Side-chain recognition between a minibinder and a HicA family toxin

The target was a HicA family toxin from a type II toxin-antitoxin system. The binding site ran across one face of a helix, a neighbouring strand and the loop that follows it.

Target sequence: MPRGTFSGRDVVKVLVNVGGFEWRRTTGDHAQLYYQHPTNESDRRHVTVPLHDELKTGTLRSIADDAGANDFAAFCEWLDRNS

Starting sequence of the 94-residue minibinder: SSEEVGRIFLRLLDRAEERRDPEGRARVRREAADYFLRRAAGLSFGELLAIVEVLHAEGNIPELIEVLERGRAAQSDESDRDLLQFLIESLRRQ

The target helix presented Arg9, Val12, Lys13, Val16 and Asn17. The strand carried Glu22, Trp23, Arg24, Arg25, Thr26 and Thr27, and the loop Gly28 and Asp29. The binder faced this surface with its helices 3 and 5.

All structures and binding effects described here were computed, and none was measured. Each design was made from, and compared with, the template, meaning the best design up to that point, initially the starting sequence.

1. If tested, Val52His with Phe86Tyr should come out behind the template. In the template, Val52 on helix 3 lay against target Arg25 and Thr26, while Phe86 on helix 5 covered target Lys13, Val16, Asn17 and Trp23. The variant had no reliable modelled pose. Both edits put polar groups into nonpolar side chains at the interface, a possible burial cost, but their effects could not be separated.

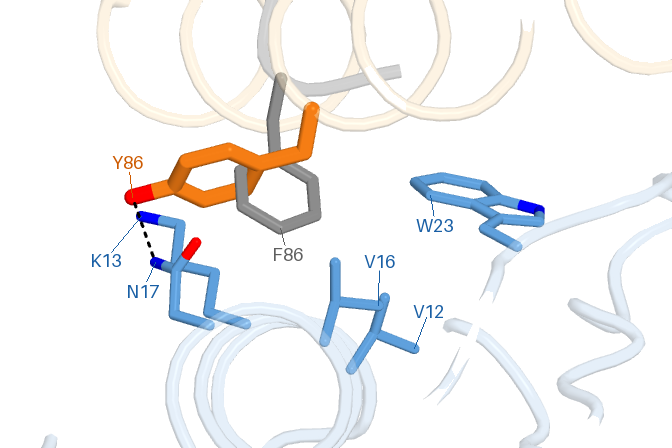
Phe86Tyr is shown with the old side chain gray, the new one orange, and target Val12, Lys13, Val16, Asn17 and Trp23 blue. These views use one predicted model apiece and draw its polar contacts as dashes; the discussion ignores those that don't recur across predictions.

2. The paired Ser90Ile and Gln94Arg substitutions reduced predicted affinity for the target. Binder Ser90 had grazed target Val16 and Trp23, and the terminal Gln94 had formed a hydrogen bond with the Trp23 backbone. The new arrangement was uncertain. Crowding by the branched isoleucine and repulsion between the new arginine and target Arg24 were both possible causes.

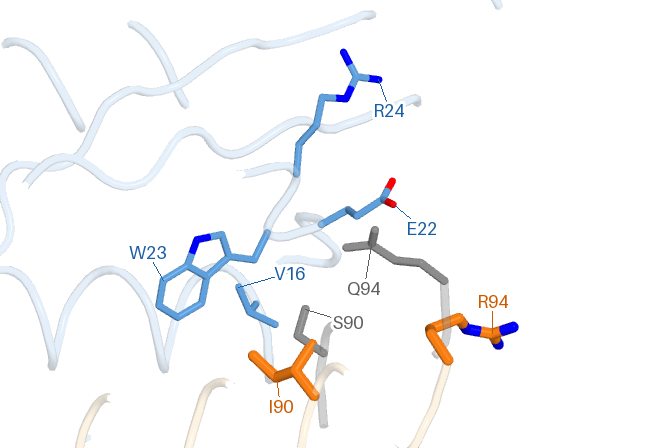
Gln94Arg and Ser90Ile appear beside target Val16, Glu22, Trp23 and Arg24.

3. In the Glu53Arg variant, modelled binding was far weaker than in the template. Glu53, on binder helix 3, had only brushed target Thr26 and Thr27, yet the variant could not be placed with confidence. Such light contact hardly explained the loss, which suggested that reversing the charge was costly beside an arginine-rich target strand.

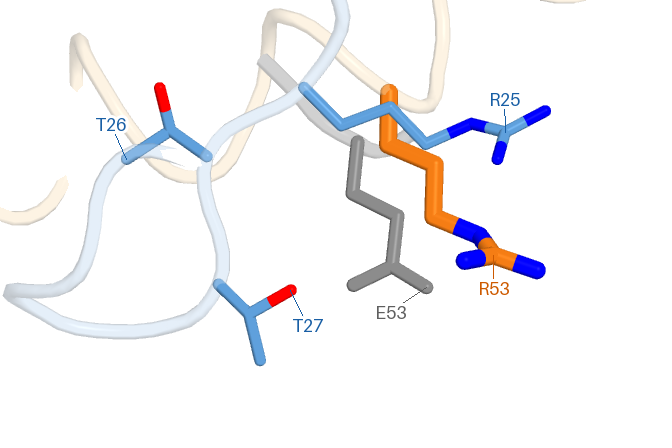
Glu53Arg is shown with target Arg25, Thr26 and Thr27.

4. Put to the test, Gln94Met should finish about level with the template. The binder lost its hydrogen bond to the backbone of target Trp23, and methionine made only glancing contact with target Glu22 and Arg24. A bond at an exposed chain end, where water competes, was probably worth little. The edit was not retained.

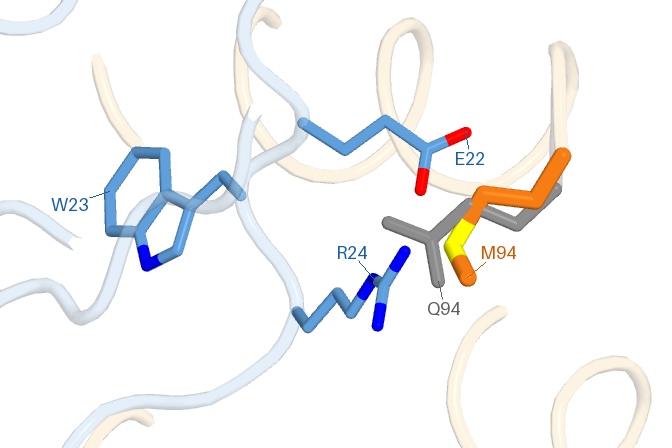
Gln94Met appears with target Glu22, Trp23 and Arg24.

5. The Phe45Gly and Val52Glu substitutions together sharply reduced computed affinity. On binder helix 3, Phe45 had rested on target Arg9, and Val52 on target Arg25 and Thr26. No dependable complex emerged. Glycine removes a packing surface and tends to loosen a helix, while glutamate is costly to bury, so either edit could have been responsible.

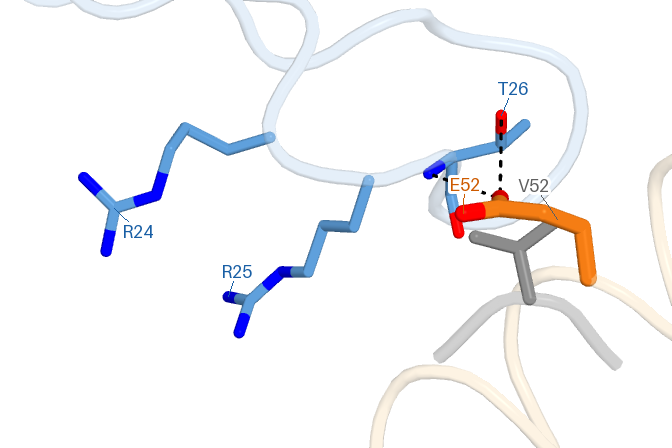
Val52Glu is drawn against target Arg24, Arg25 and Thr26.

6. In the variant carrying Asp80Glu and Leu87Lys, predicted binding was much weaker than in the template. Binder Asp80 had formed a salt bridge with target Arg9, and binder Leu87 had lain against target Trp23. With no trustworthy pose, the cause remained an inference: the longer acid may have misaligned the ion pair, or lysine may have made a poor cover for the indole ring.

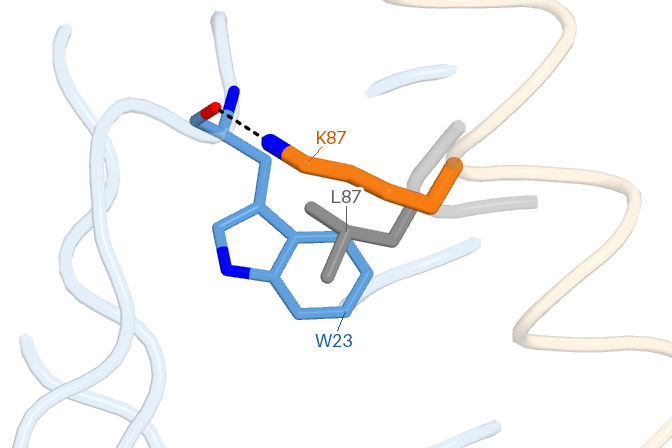
Leu87Lys is shown beside target Trp23.

7. If tested together, Glu53Asp and Asp82Phe should fall far behind the template. The first edit kept the charge but shortened the binder's reach toward target Thr26 and Thr27. The second removed the acid that had paired with target Lys13. The variant's placement was unresolved, and neither edit could be blamed alone.

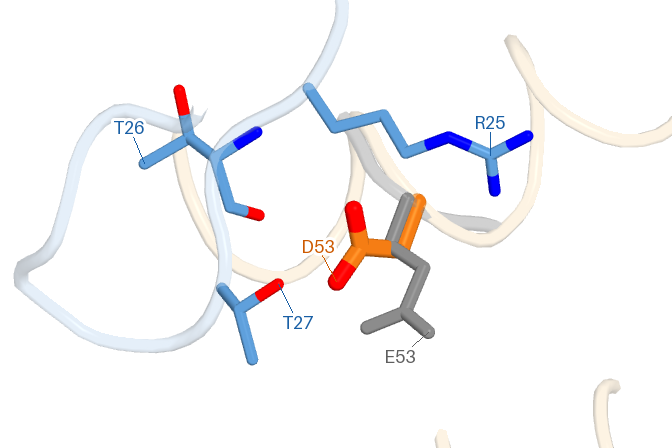
Glu53Asp, laid onto the template's pose, appears with target Arg25, Thr26 and Thr27.

8. The Leu91Asn substitution was roughly neutral for predicted affinity. Binder Leu91 had skimmed target Trp23, whereas asparagine found no lasting partner. Elsewhere, binder Leu49 gained contact with Trp23 and binder Arg93 bonded to target Asn17, while packing on target Arg25 and hydrogen bonds to the strand's backbone were lost. These changes apparently cancelled, and the template was kept.

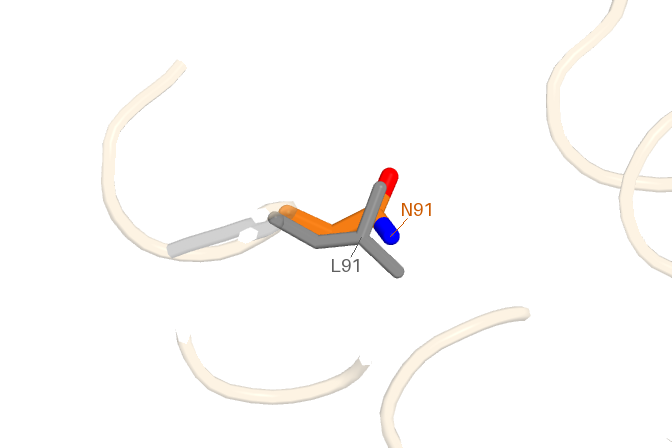
Leu91Asn is shown with the old binder laid onto the new pose and no target residue near enough to draw.

9. In the Phe86Lys variant, the modelled association was weaker than in the template. The binder's phenyl ring had spanned target Lys13, Val16, Asn17 and Trp23, and the lysine variant had no well-defined pose. Losing that cover while placing a positive charge near Lys13 plausibly hurt, at least with the rest of the binder unchanged.

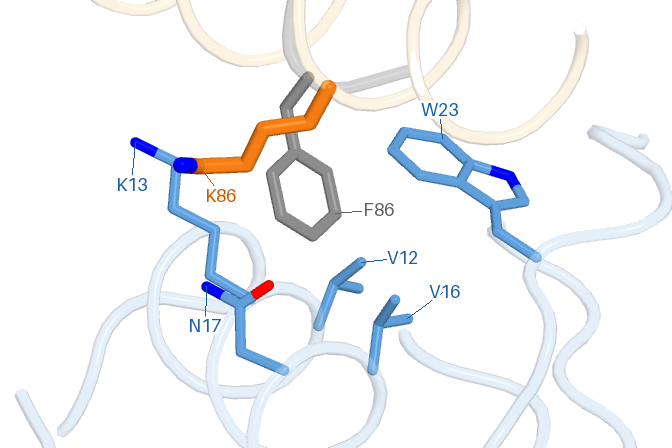
Phe86Lys, laid onto the template's pose, appears with target Val12, Lys13, Val16, Asn17 and Trp23.

10. If tested, Leu83Tyr should come out far ahead of the template. Leucine, on binder helix 5, had touched target Arg9, Trp23 and Leu51; tyrosine kept Arg9 and Leu51 and exchanged Trp23 for Val12. Helix 3 also adjusted. Binder Val52 met Trp23, and binder Glu53 settled against target Thr27 and bonded to the Gly28 backbone, while other contacts with target Arg24, Arg25 and Thr26 lapsed. The phenol ring probably suited a patch that was partly aliphatic and partly charged. This design became the template.

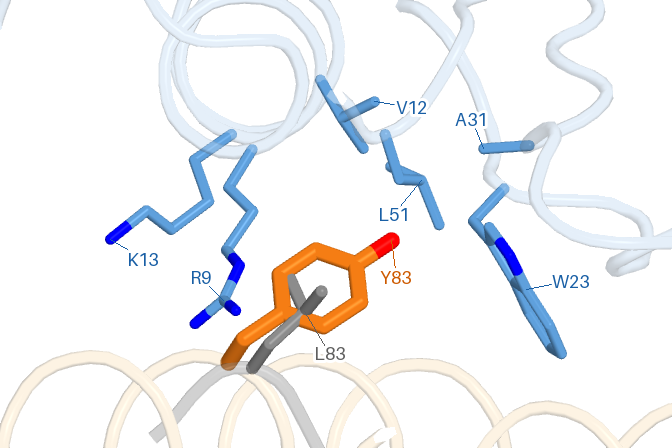
Leu83Tyr is shown among target Arg9, Val12, Lys13, Trp23, Ala31 and Leu51.

11. The combined Glu53His and Tyr83Trp substitutions greatly reduced predicted affinity. Histidine lost the hydrogen bond to the backbone of target Gly28 and scarcely reached Thr27. Tryptophan kept the tyrosine's partners and added target Lys13, which also gained a salt bridge with binder Asp82, while binder His56 bonded again to the backbone of target Arg24. These additions evidently did not make up for the loss of the glutamate, the tyrosine or both.

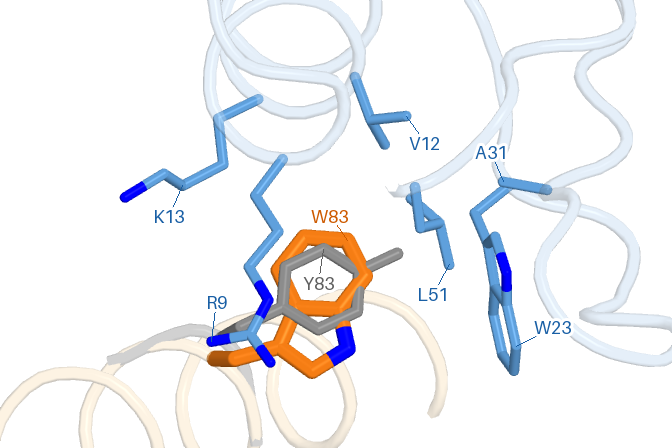
Tyr83Trp appears among target Arg9, Val12, Lys13, Trp23, Ala31 and Leu51.

12. In the Leu87Phe variant, computed binding was far weaker than in the template. Binder Leu87 had sat against target Trp23, and no convincing pose was found with phenylalanine. Since both side chains are hydrophobic, the result pointed to shape: the rigid, wider ring may not have fitted beside the indole.

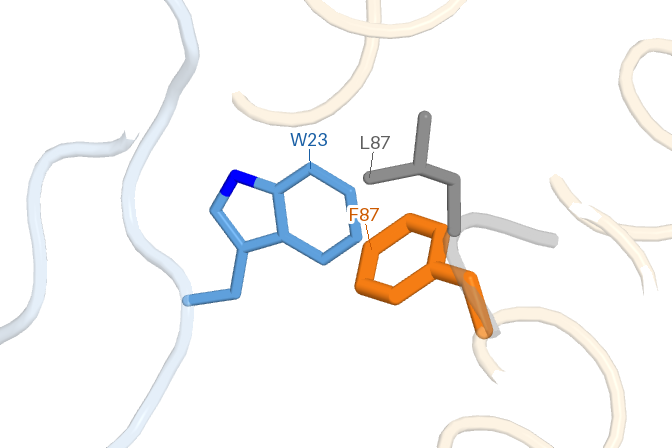
Leu87Phe is drawn next to target Trp23.

13. On testing, Glu53His with Ser90Trp should trail the template by a wide margin. Binder Glu53 had engaged target Thr27 and the Gly28 backbone, and binder Ser90 by now lay against target Trp23. The variant's contacts could not be established. Histidine had again accompanied a large loss, although the bulk of tryptophan could also have contributed.

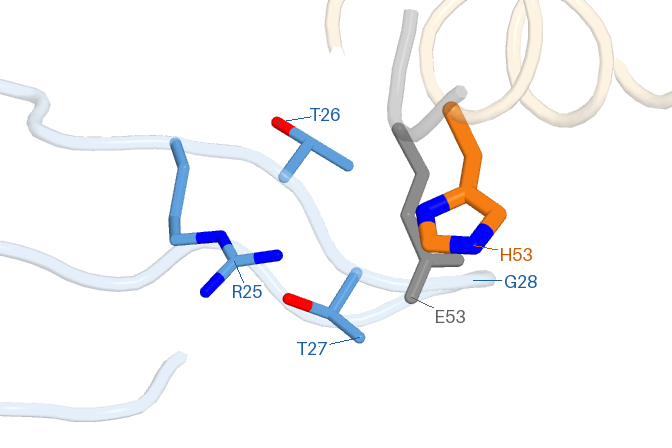
Glu53His is shown with target Arg25, Thr26, Thr27 and Gly28.

14. The Ala74Ser substitution left predicted affinity essentially unchanged. Neither side chain, on binder helix 4, made persistent contact with the target, so a small change there probably left the interface undisturbed. The edit was not carried forward.

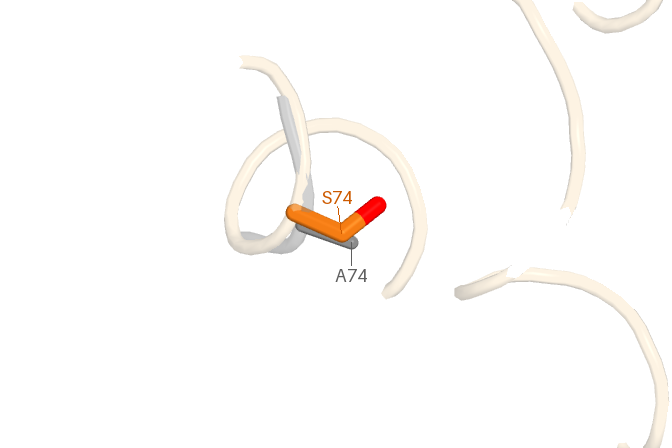
Ala74Ser is shown with no target residue close enough to draw.

15. In the Tyr83Phe variant, modelled binding was much weaker than in the template. Phenylalanine still met target Arg9, Val12 and Leu51 and added Lys13, so the contacts did not explain the loss. The edit removed only the hydroxyl, which implied that this group mattered, although no hydrogen bond was identified for it.

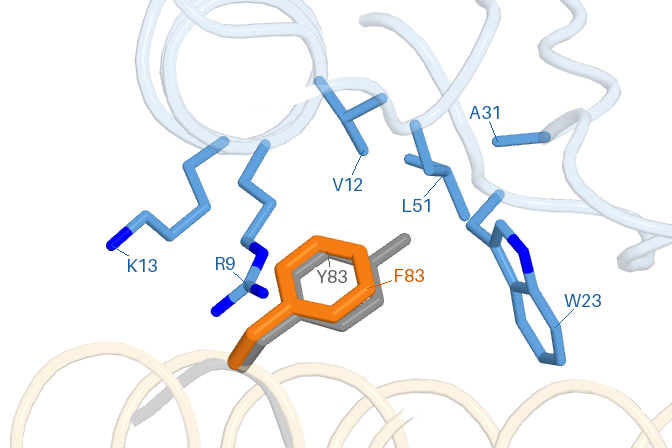
Tyr83Phe appears among target Arg9, Val12, Lys13, Trp23, Ala31 and Leu51.

16. If tested, the binder edit Ile51Ala should come out ahead of the template. Neither residue at this helix 3 position held any steady contact with the target. Nearby, however, binder Leu49 gained packing against target Thr26 and Leu51, while the backbone of binder Ser79 lost a hydrogen bond to target Arg9. The effect seemed indirect, perhaps a resettling of the helix around the smaller side chain. This design became the template.

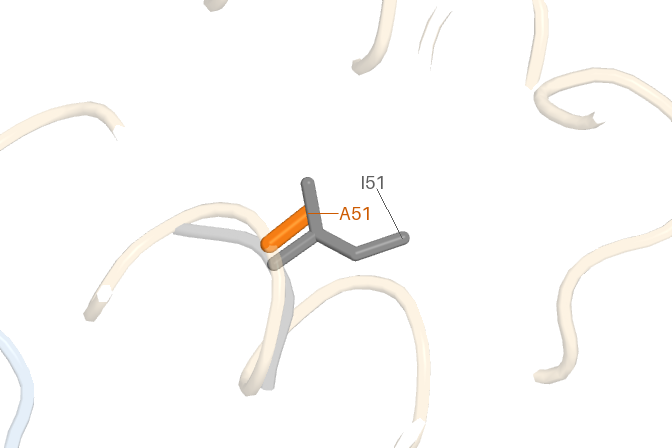
Ile51Ala is shown without target residues, none being close enough to draw.

17. The Glu53Lys substitution severely reduced computed affinity. Binder Glu53 had lain along target Thr26 and Thr27 and bonded to the Gly28 backbone; with lysine, no credible complex was obtained. Lysine cannot accept a hydrogen bond as a carboxylate does, and the result echoed the arginine of design 3, suggesting that positive charge did not suit this position.

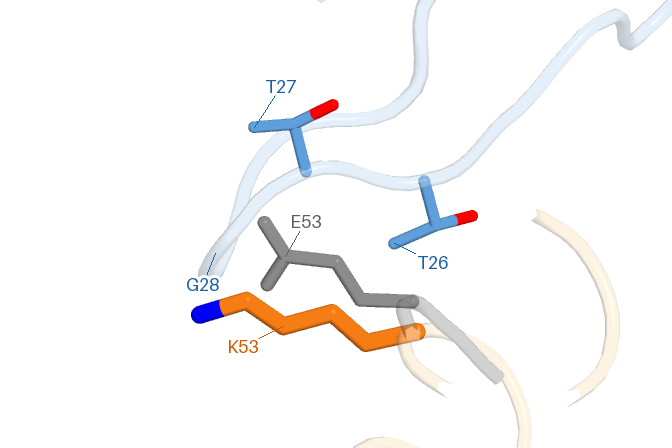
Glu53Lys is drawn with target Thr26, Thr27 and Gly28.

18. In the variant combining Tyr83Phe and Ser90Trp, predicted binding was far weaker than in the template. Phenylalanine added target Lys13 and Trp23 to the tyrosine's partners, and tryptophan reached target Val16 as well as Trp23. Binder Leu91 and Gln94, however, both lost their hold on Trp23. Tyr83Phe had been very costly alone in design 15, so the tryptophan's own effect remained unknown.

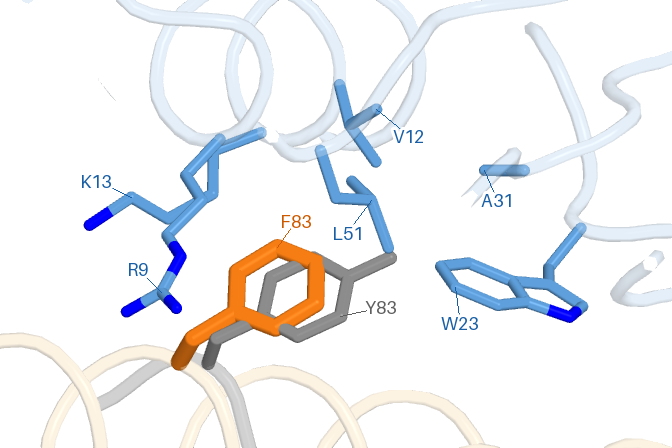
Tyr83Phe is shown with target Arg9, Val12, Lys13, Trp23, Ala31 and Leu51.

19. Tested together, Asp82Arg and Phe86Ser should finish ahead of the template. Binder Asp82 had only grazed target Lys13, whereas arginine lay against target Asn17. Binder Phe86 had covered target Val12, Lys13 and Val16, whereas serine merely brushed Val16 and Asn17. The pose shifted: binder Phe45 moved from target Arg9 to Lys13, binder Leu49 left target Thr26 and Leu51 for Arg9, and binder Glu3 formed a salt bridge with Arg9. Removing the ring may have permitted the shift, but neither edit was tried alone. Both were retained.

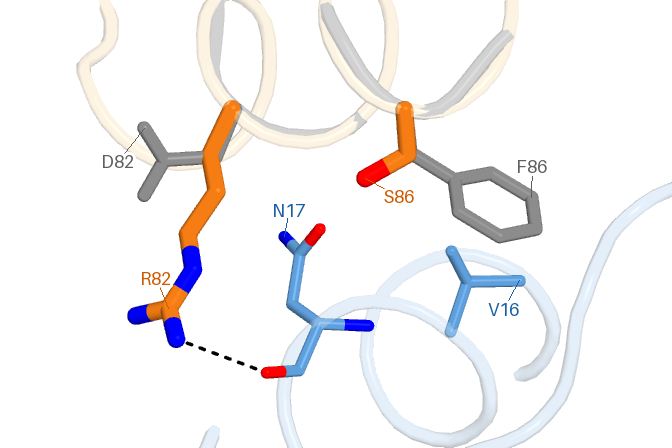
Phe86Ser and Asp82Arg appear with target Val16 and Asn17, with the old binder laid onto the new pose.

Design 19 was the best overall. It carried Ile51Ala, Asp82Arg, Leu83Tyr and Phe86Ser, had a confidently modelled interface, and was predicted to bind far better than the starting design.

Final sequence: SSEEVGRIFLRLLDRAEERRDPEGRARVRREAADYFLRRAAGLSFGELLAAVEVLHAEGNIPELIEVLERGRAAQSDESDRRYLQSLIESLRRQ

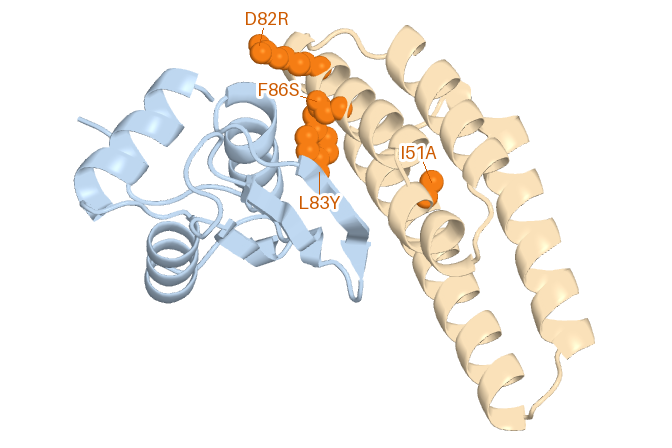
The whole final complex shows the target in pale blue, the binder in pale orange, and side chains that differ from the start as orange spheres.

Against the target helix, the predictions favored tyrosine at binder position 83, where it finally lay on target Val12, Lys13 and Val16. Leucine and phenylalanine were both much poorer. Acids complemented the basic residues of this helix, with binder Glu3 pairing with target Arg9 and binder Asp80 with target Lys13, while the binder's nonpolar Leu49 and Phe45 lay along those same side chains.

Along the strand and loop, they favored glutamate at binder position 53, which bonded to the backbone of target Gly28 and Asp29 despite the like charge on Asp29. Every design that replaced it fared far worse, although only arginine and lysine were tried alone. Target Trp23 was surrounded by binder Val52, His56, Leu87, Ser90 and Leu91, with leucine strongly preferred to phenylalanine at 87. Beside it, binder Ser90 and Arg93 made polar contacts with target Glu22.

The predictions also favored alanine at binder position 51, outside the interface, and Arg82 with Ser86 as a pair, while the single edits at 74, 91 and 94 mattered little. They argued against positive charge at 53, a lone change to lysine at 86, an aromatic ring at 87, and giving up the hydroxyl at 83, even for a side chain that touched more of the target.